# Reading a minibinder interface, mutation by mutation

The surface covered here combines loops near the target's N-terminus with helices and loops farther along its chain, offering aromatic rings, exposed backbone and some charged groups. It belongs to a Mor transcription activator domain-containing protein from Lysobacter. A 93-residue minibinder meets it mainly through binder helices 3 and 4.

Target sequence: MTYPPSPRTDAGDTTALAHPYFAGLPSPDSADFESLCRFCEDHRITVLASLPWVAAEVAALGGFAAMLRLVRRHGGRRLYLPRGRTACSVRLGVALDAPTHRRLLDRASAAGTIEIPSAWGVFVGLRRVAIRAAVRAGRSQREVAQSFGVTERHLRREADSIQLADRPAADPDDATCGPKN

Starting binder: GAEQRRTERRLERLLERLFQAALRGASQAELSRIKRRGLREILPGLPAAIERISKLIDDFFEFGDPGRPEEREVLVDNVLFWFQKAAAARAAA

Predicted complex (target, then binder):
């Protein structure tokens, strides 16, 4: 009996992130790096919402390649942020606009440093997007767990979270409930 | 079963010890000693699982931030996944 090579599923097939363990972000020269950037762009809004905030800010302005390069180079470290926007842009590898530069400076420590997210922390966010996409596409929890190297218990929690988020609008009895601080 | 769940709790406690040691500023050599001793005691007879889980832990302390709960939780889950996979393979043999 002969068969074609192993098939890949369409909706949940994010091979750059379907990973039994994490050994670092891919090299910028690799096909895996390009594939990861393409995945991030295909899921832009969800990825930006799932990234640690510094990574999200850099990605929104300079693209996901710029964000991944920053994290590969400086992840898990604190960087001094120059008060000048141009120098800060060079330090981060992305052209900052004035509002973003101000937000970064406002969140810097008293010493003028900001923590760059770890590569693991970025991977965690990206993998969660891929897992949630696979679940929404109707793949079985067992198959998704095996592909991403997560327990079935973890997958059940993710699936429950998706069901809660996808619930219809709040009960009409709450229609007068306004926003609260 | 019950034996597998007990082993999983032992793995979770080992990881918690490693996280606490890292947060106290333990050296990489000290973390490695705690890891190796713990894995040998918890997973006797599962050398492939020990090797894979050891690598996961090493990569976490190289690329991750033990001060962030969400990152620690992912490591714990990955370790449990690899243990469950090894346990399932042994039961099938």
């Amino acid at each position: 009996m002969t068969y074609p090579p192993s098939p890949r599923t369409d909706a949940g097939d994010t091979t750059a992130l379907a990973h039994p363990y994490f050994a670092g972000l891919p090299s910028p020269d690799s096909a895996d790096f390009e594939s990861l950037c393409r995945f991030c762009e295909d899921h832009r809004i969800t990825v930006l919402a799932s990234l640690p905030w510094v990574a999200a800010e850099v990605a929104a302005l300079g693209g996901f390649a710029a964000m991944l390069r920053l994290v590969r180079r400086h992840g898990g470290r604190r960087l001094y942020l120059p008060r000048g926007r141009t120098a800060c842009s060079v330090r981060l590898g992305v052209a900052l606009d004035a509002p973003t530069h101000r937000r970064l400076l406002d969140r810097a420590s008293a010493a003028g440093t900001i923590e760059i997210p770890s590569a693991w922390g970025v991977f965690v966010g990206l993998r969660r997007v891929a897992i949630r996409a696979a679940v929404r596409a109707g793949r079985s929890q067992r198959e998704v767990a095996q592909s991403f190297g997560v327990t079935e218990r973890h997958l059940r929690r993710e699936a429950d979270s998706i069901q809660l988020a996808d619930r219809p609008a709040a009960d009409p009895d709450d229609a007068t409930c306004g926003p609260k601080n | 079963g019950a034996e597998q769940r007990r082993t999983e709790r032992r793995l979770e406690r080992l990881l918690e010890r490693l996280f606490q040691a890292a947060l106290r500023g333990a050296s990489q050599a000290e973390l490695s000693r705690i890891k190796r001793r713990g894995l040998r005691e918890i997973l006797p007879g599962l050398p492939a699982a020990i090797e894979r889980i050891s690598k996961l832990i090493d990569d976490f302390f190289e690329f991750g931030d033990p001060g962030r709960p969400e990152e620690r939780e992912v490591l714990v889950d990955n370790v449990l996944f690899w243990f469950q996979k090894a346990a399932a393979a042994r039961a099938a043999a």

All structures and binding effects here are model predictions, so experiments might show otherwise. Mutations are always in the binder, and each mutant is compared with the parent sequence, the best design so far.

## Mutant 1

Problem: What does F60→I do in helix 3?

Solution: Predicted affinity decreases. Both side chains rest against target W120, but the mutant loses binder L75's contact with that tryptophan and binder R68's salt bridge to target E115. The flat phenyl ring may support this region better than branched isoleucine.

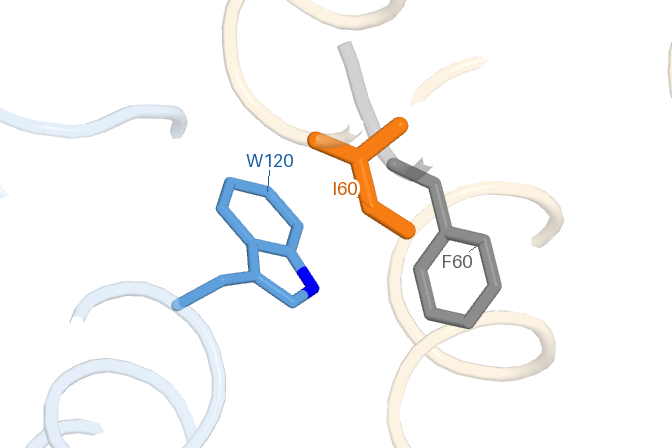
F60→I beside target W120, with the old side chain gray, the new one orange and target residues blue. Each close-up shows one of several predicted models, with close polar atoms joined by dashes; the discussion ignores those that don't recur across predictions.

## Mutant 2

Problem: What if F60→I is combined with F63→Y and D77→G?

Solution: The mutant falls far behind in the prediction and cannot be placed reliably. In the parent, F63 lies against target F22, A23 and G24, while D77 hydrogen-bonds to target T151. Glycine removes that carboxylate and may loosen helix 4, but the mutations' effects cannot be separated.

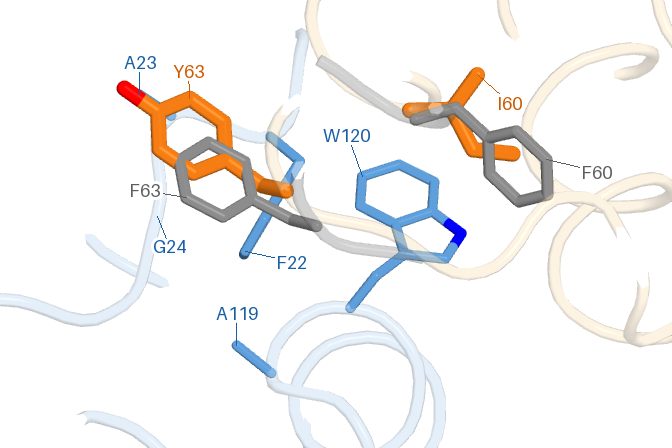
F63→Y and F60→I with target F22, A23, G24, A119 and W120.

## Mutant 3

Problem: How do L56→N, G64→H and N78→Q fare together?

Solution: A much weaker binder is expected, with no dependable binding position. The mutations make L56's greasy contact with target Y21 polar, enlarge a loop glycine near target W120, and lengthen N78, which hydrogen-bonds to the backbone of target G149. Any could be responsible.

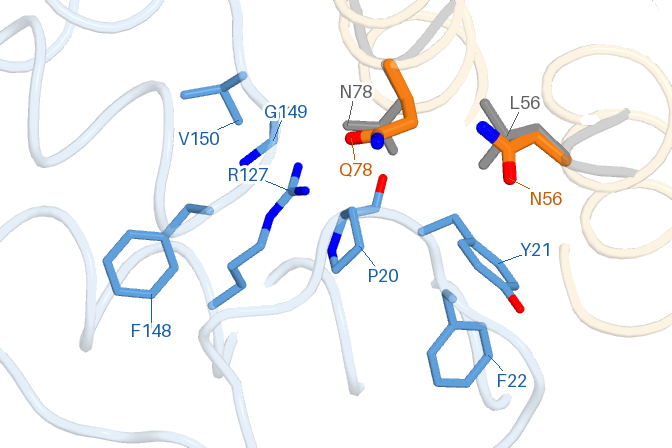
N78→Q and L56→N with target residues including Y21 and G149.

## Mutant 4

Problem: What follows from D77→E in helix 4?

Solution: Predicted affinity drops sharply. Glutamate still hydrogen-bonds to target T151 and gains a salt bridge to target R157, but loses aspartate's bond to the T151 backbone and its packing against target V150 and T151. A short, close fit seems to matter more than an added charge pair.

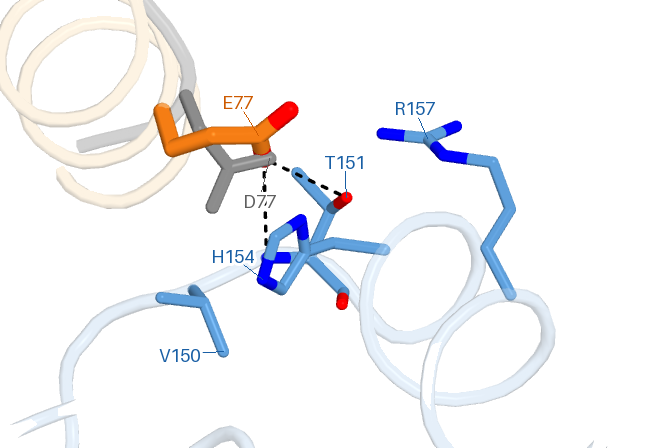
D77→E with target V150, T151, H154 and R157.

## Mutant 5

Problem: How does D65→Y, in the loop after helix 3, affect binding?

Solution: It comes out far behind in the prediction. The mutation removes a negative charge near the negative target E115, but tyrosine finds no lasting contact and the binder shifts. Perhaps aspartate helps shape the loop; the contacts leave this unexplained.

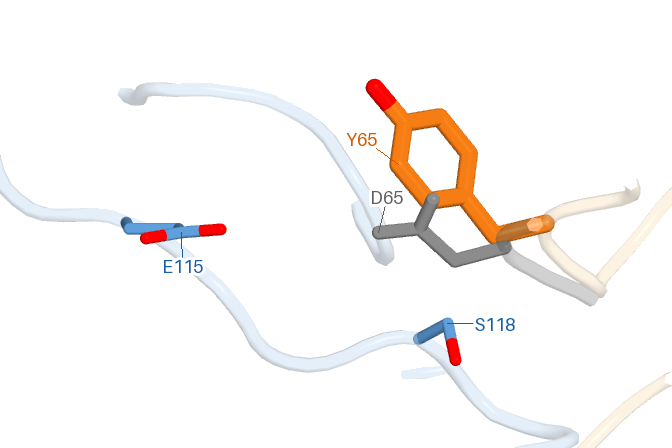
D65→Y with target E115 and S118.

## Mutant 6

Problem: What is the effect of R52→K, W82→L and Q84→R?

Solution: Predicted affinity decreases greatly. R52's contact with target Y21 disappears, as do W82's packing and backbone hydrogen bond at target P20. None of the new side chains holds onto the target, and the shifted binder loses D77's hydrogen bonds to target T151.

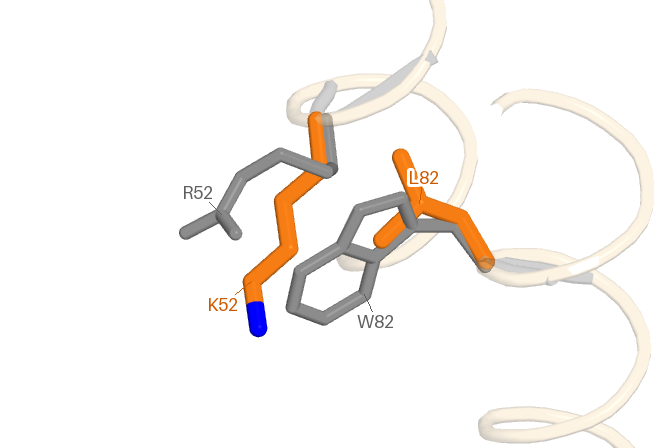
The W82→L and R52→K sites.

## Mutant 7

Problem: What happens with L75→F, D77→S and F81→Y, all in helix 4?

Solution: This is expected to be a far weaker binder. F75 keeps leucine's contact with target W120, but S77 only grazes target T151. Y81 trades target Q146 and V150 for A23, staying on G149. Losing aspartate's hydrogen bonds is a plausible cause, though not isolated here.

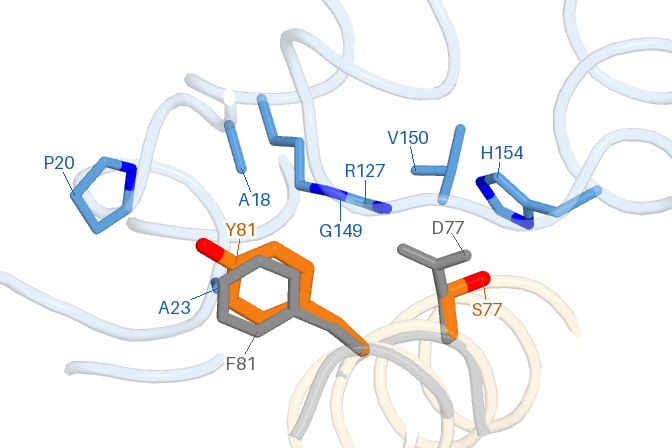
F81→Y and D77→S with target residues including A23, G149 and V150.

## Mutant 8

Problem: What does S32→A do in helix 2?

Solution: Predicted affinity increases, and this mutant becomes the parent sequence. Neither residue makes a lasting target contact, so the interface gives no direct explanation. Alanine favors helices more than serine does and may steady the fold. Some modelled contacts elsewhere differ in this new parent.

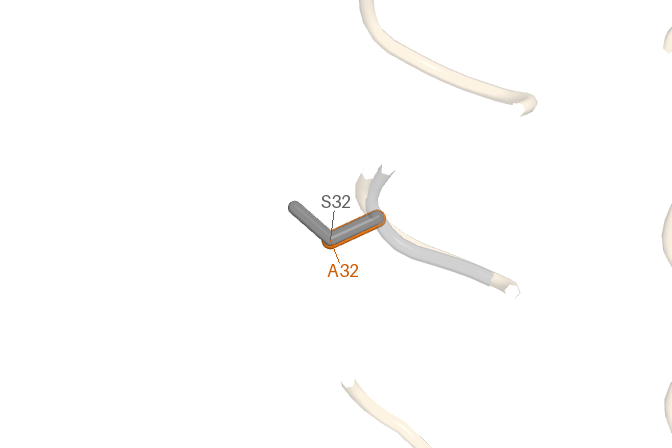
The S32→A site.

## Mutant 9

Problem: How does E71→I in helix 4 fare?

Solution: The prediction puts it far behind, without a trustworthy placement. Glutamate hydrogen-bonds to target S118 and to the backbone at target W120, while lying against W120 and G121. Isoleucine's side chain cannot accept hydrogen bonds, so the mutation probably removes a polar anchor.

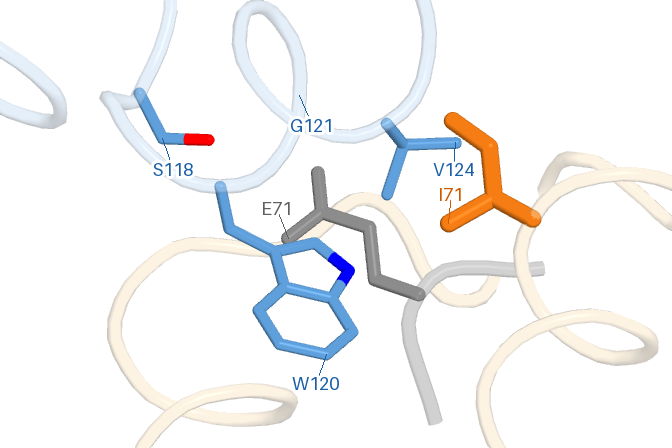
E71→I with target S118, W120, G121 and V124.

## Mutant 10

Problem: What comes of L56→F, F63→A and F81→Y?

Solution: Predicted affinity falls steeply. F56 gains packing against target A23, G24 and W120, and Y81 exchanges target Q146 for A145. A63 keeps the backbone hydrogen bonds to target A119 and W120 but loses the ring's packing on A119. Added contacts evidently do not guarantee a better prediction.

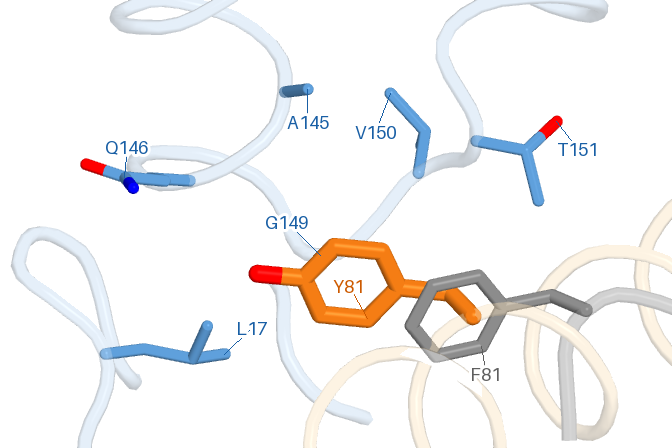
F81→Y with target residues including A145, Q146 and G149.

## Mutant 11

Problem: What do N78→L, W82→Y and K85→Q do in helix 4?

Solution: The mutant is expected to be a stronger binder and becomes the parent sequence. W82 has no lasting contact in the preceding parent, whereas Y82 nestles against target L17, H19 and P20 and hydrogen-bonds to H19. L78 gives up asparagine's bond to target R127 and brushes a largely nonpolar patch; Q85 touches only lightly.

The binder shifts, bringing F81 onto target P20, and D77 now bonds to target H154 instead of T151. Tyrosine's new contacts may explain the gain, but no mutation is tested alone.

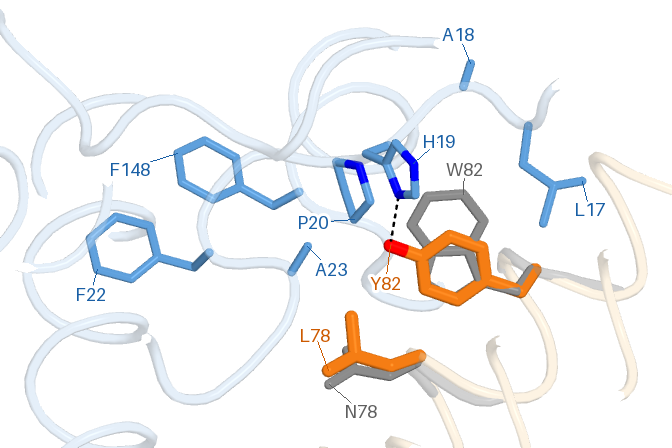
N78→L and W82→Y with target residues including L17, H19 and P20.

## Mutant 12

Problem: How do E70→Y, E73→T and D77→L change the prediction?

Solution: Predicted affinity is much lower, and the binder's position is uncertain. These helix 4 mutations remove E73's salt bridge to target R157 and D77's hydrogen bond to target H154; E70 only skims target V124. Stripping acids from beside arginine and histidine probably spoils a polar match.

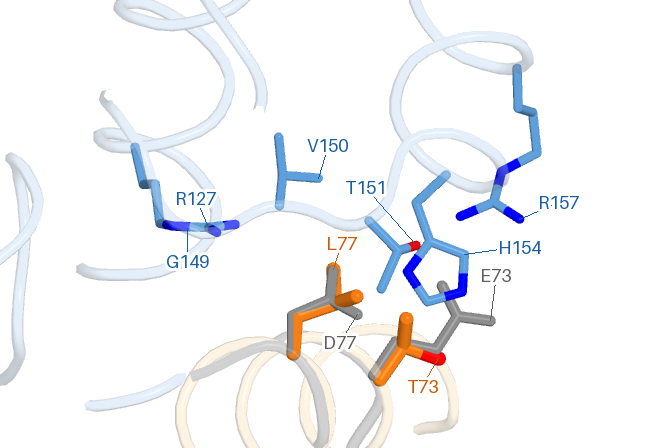
D77→L and E73→T with target residues including H154 and R157.

## Mutant 13

Problem: What is the result of L56→V in helix 3?

Solution: A much weaker binder is predicted. Valine packs against target W120, which leucine merely brushes, but binder F81 leaves target P20. The contacts hardly explain so large a loss; valine's poorer fit in helices may contribute.

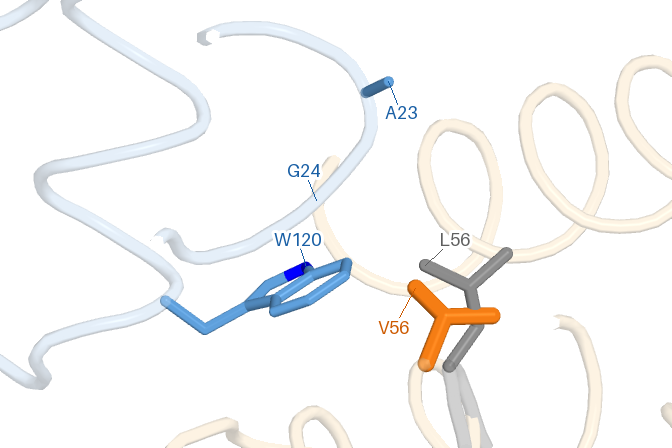
L56→V with target A23, G24 and W120.

## Mutant 14

Problem: What happens with F63→W, F81→V and Q85→E?

Solution: The mutant comes out far behind in the prediction. As the binder shifts, W63 leaves target L25 and R72 for F22, A23 and G24. The smaller V81 loses target P20 and Q146, while E85 gains a hydrogen bond to target H19. The resized side chains may seat the binder less well.

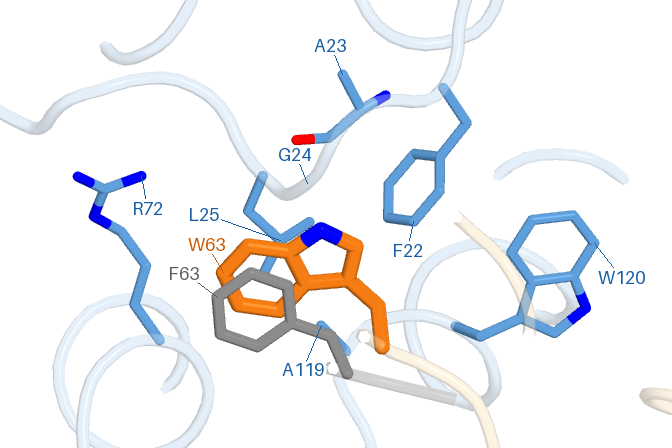
F63→W with target F22, A23, G24, L25, R72, A119 and W120.

## Mutant 15

Problem: What follows from G64→A, E71→D and L78→E?

Solution: Predicted affinity decreases markedly, and no reliable arrangement emerges. The shorter D71 may not reach target S118 and W120, E78 brings charge toward target F22 and F148, and A64 restricts the loop. Their shares are unknown.

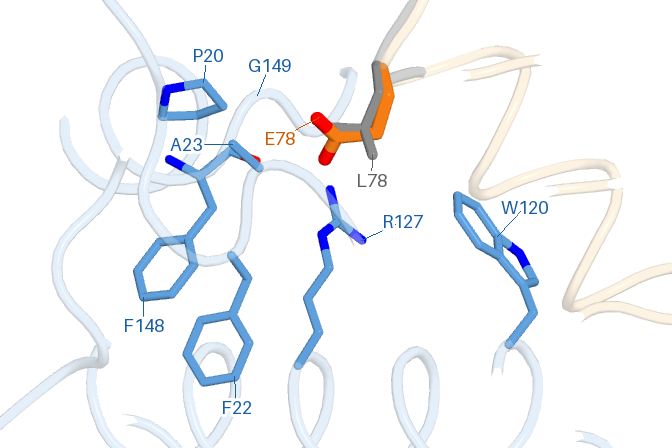
L78→E with target residues including F22, R127 and F148.

## Mutant 16

Problem: How do F63→Y, E73→P and Y82→R fare?

Solution: Expected binding is far weaker. Y63 keeps phenylalanine's contacts, but P73 loses the salt bridge to target R157 and may distort helix 4. R82 abandons target L17, H19 and P20. These losses point toward positions 73 and 82, without proving either responsible.

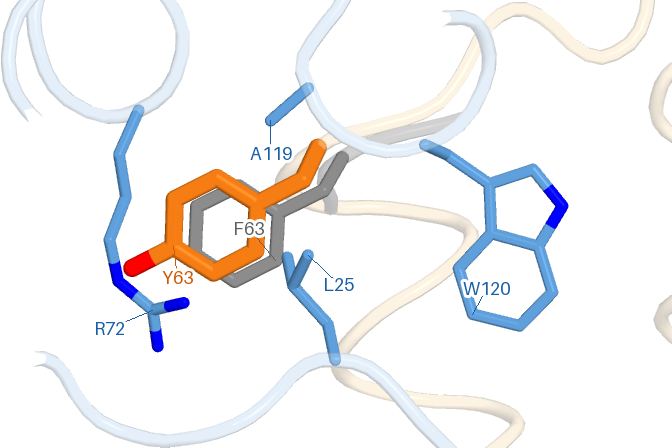
F63→Y with target L25, R72, A119 and W120.

## Mutant 17

Problem: What does F60→I do in the current parent sequence?

Solution: Predicted affinity decreases, as in mutant 1. Isoleucine still meets target W120, and binder D59 gains contact there. The earlier contact losses do not recur, so a better fit of the aromatic ring is only an inferred explanation.

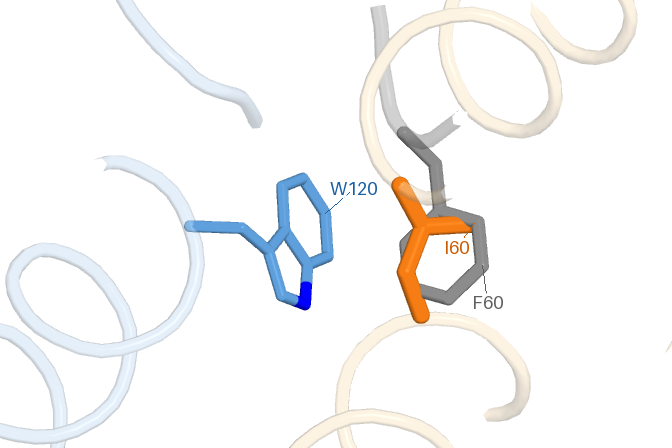
F60→I beside target W120.

## What this target wants

The best design is mutant 11, carrying S32→A, N78→L, W82→Y and K85→Q. It comes out far ahead of the start in the prediction, with a confidently modelled interface.

Final binder: GAEQRRTERRLERLLERLFQAALRGASQAELARIKRRGLREILPGLPAAIERISKLIDDFFEFGDPGRPEEREVLVDLVLFYFQQAAAARAAA

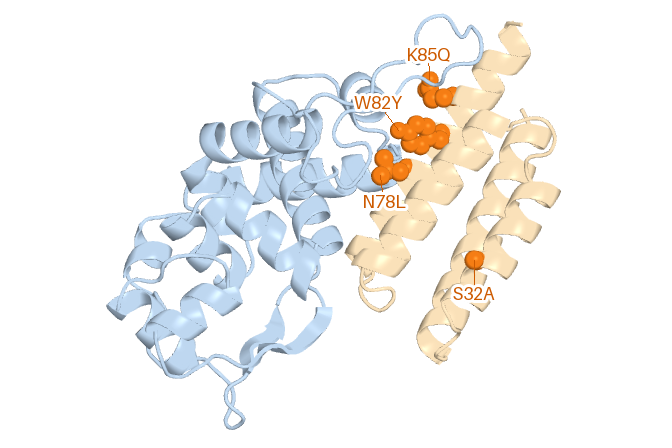
The final complex, with the target pale blue, the binder pale orange and side chains differing from the start as orange spheres.

Around target W120, the predictions favor phenylalanine at binder position 60 and glutamate at 71, which hydrogen-bonds to target S118 and W120. Binder F63 and L75 add nonpolar packing, and R68 pairs with target E115.

Along helix 4, they favor acids facing target H154 and R157: a short aspartate at 77 and, less certainly, glutamate at 73. Binder F81 and Y82 set rings against target P20, with tyrosine also bonding to target H19, although its benefit appears only together with L78 and Q85. Away from the interface, alanine is favored over serine at 32.

The predictions argue against lengthening binder D77, making E71 nonpolar, replacing L56 or F60 with the beta-branched residues tried, and putting tyrosine at 65, even when such a mutation adds a contact or removes a repulsion.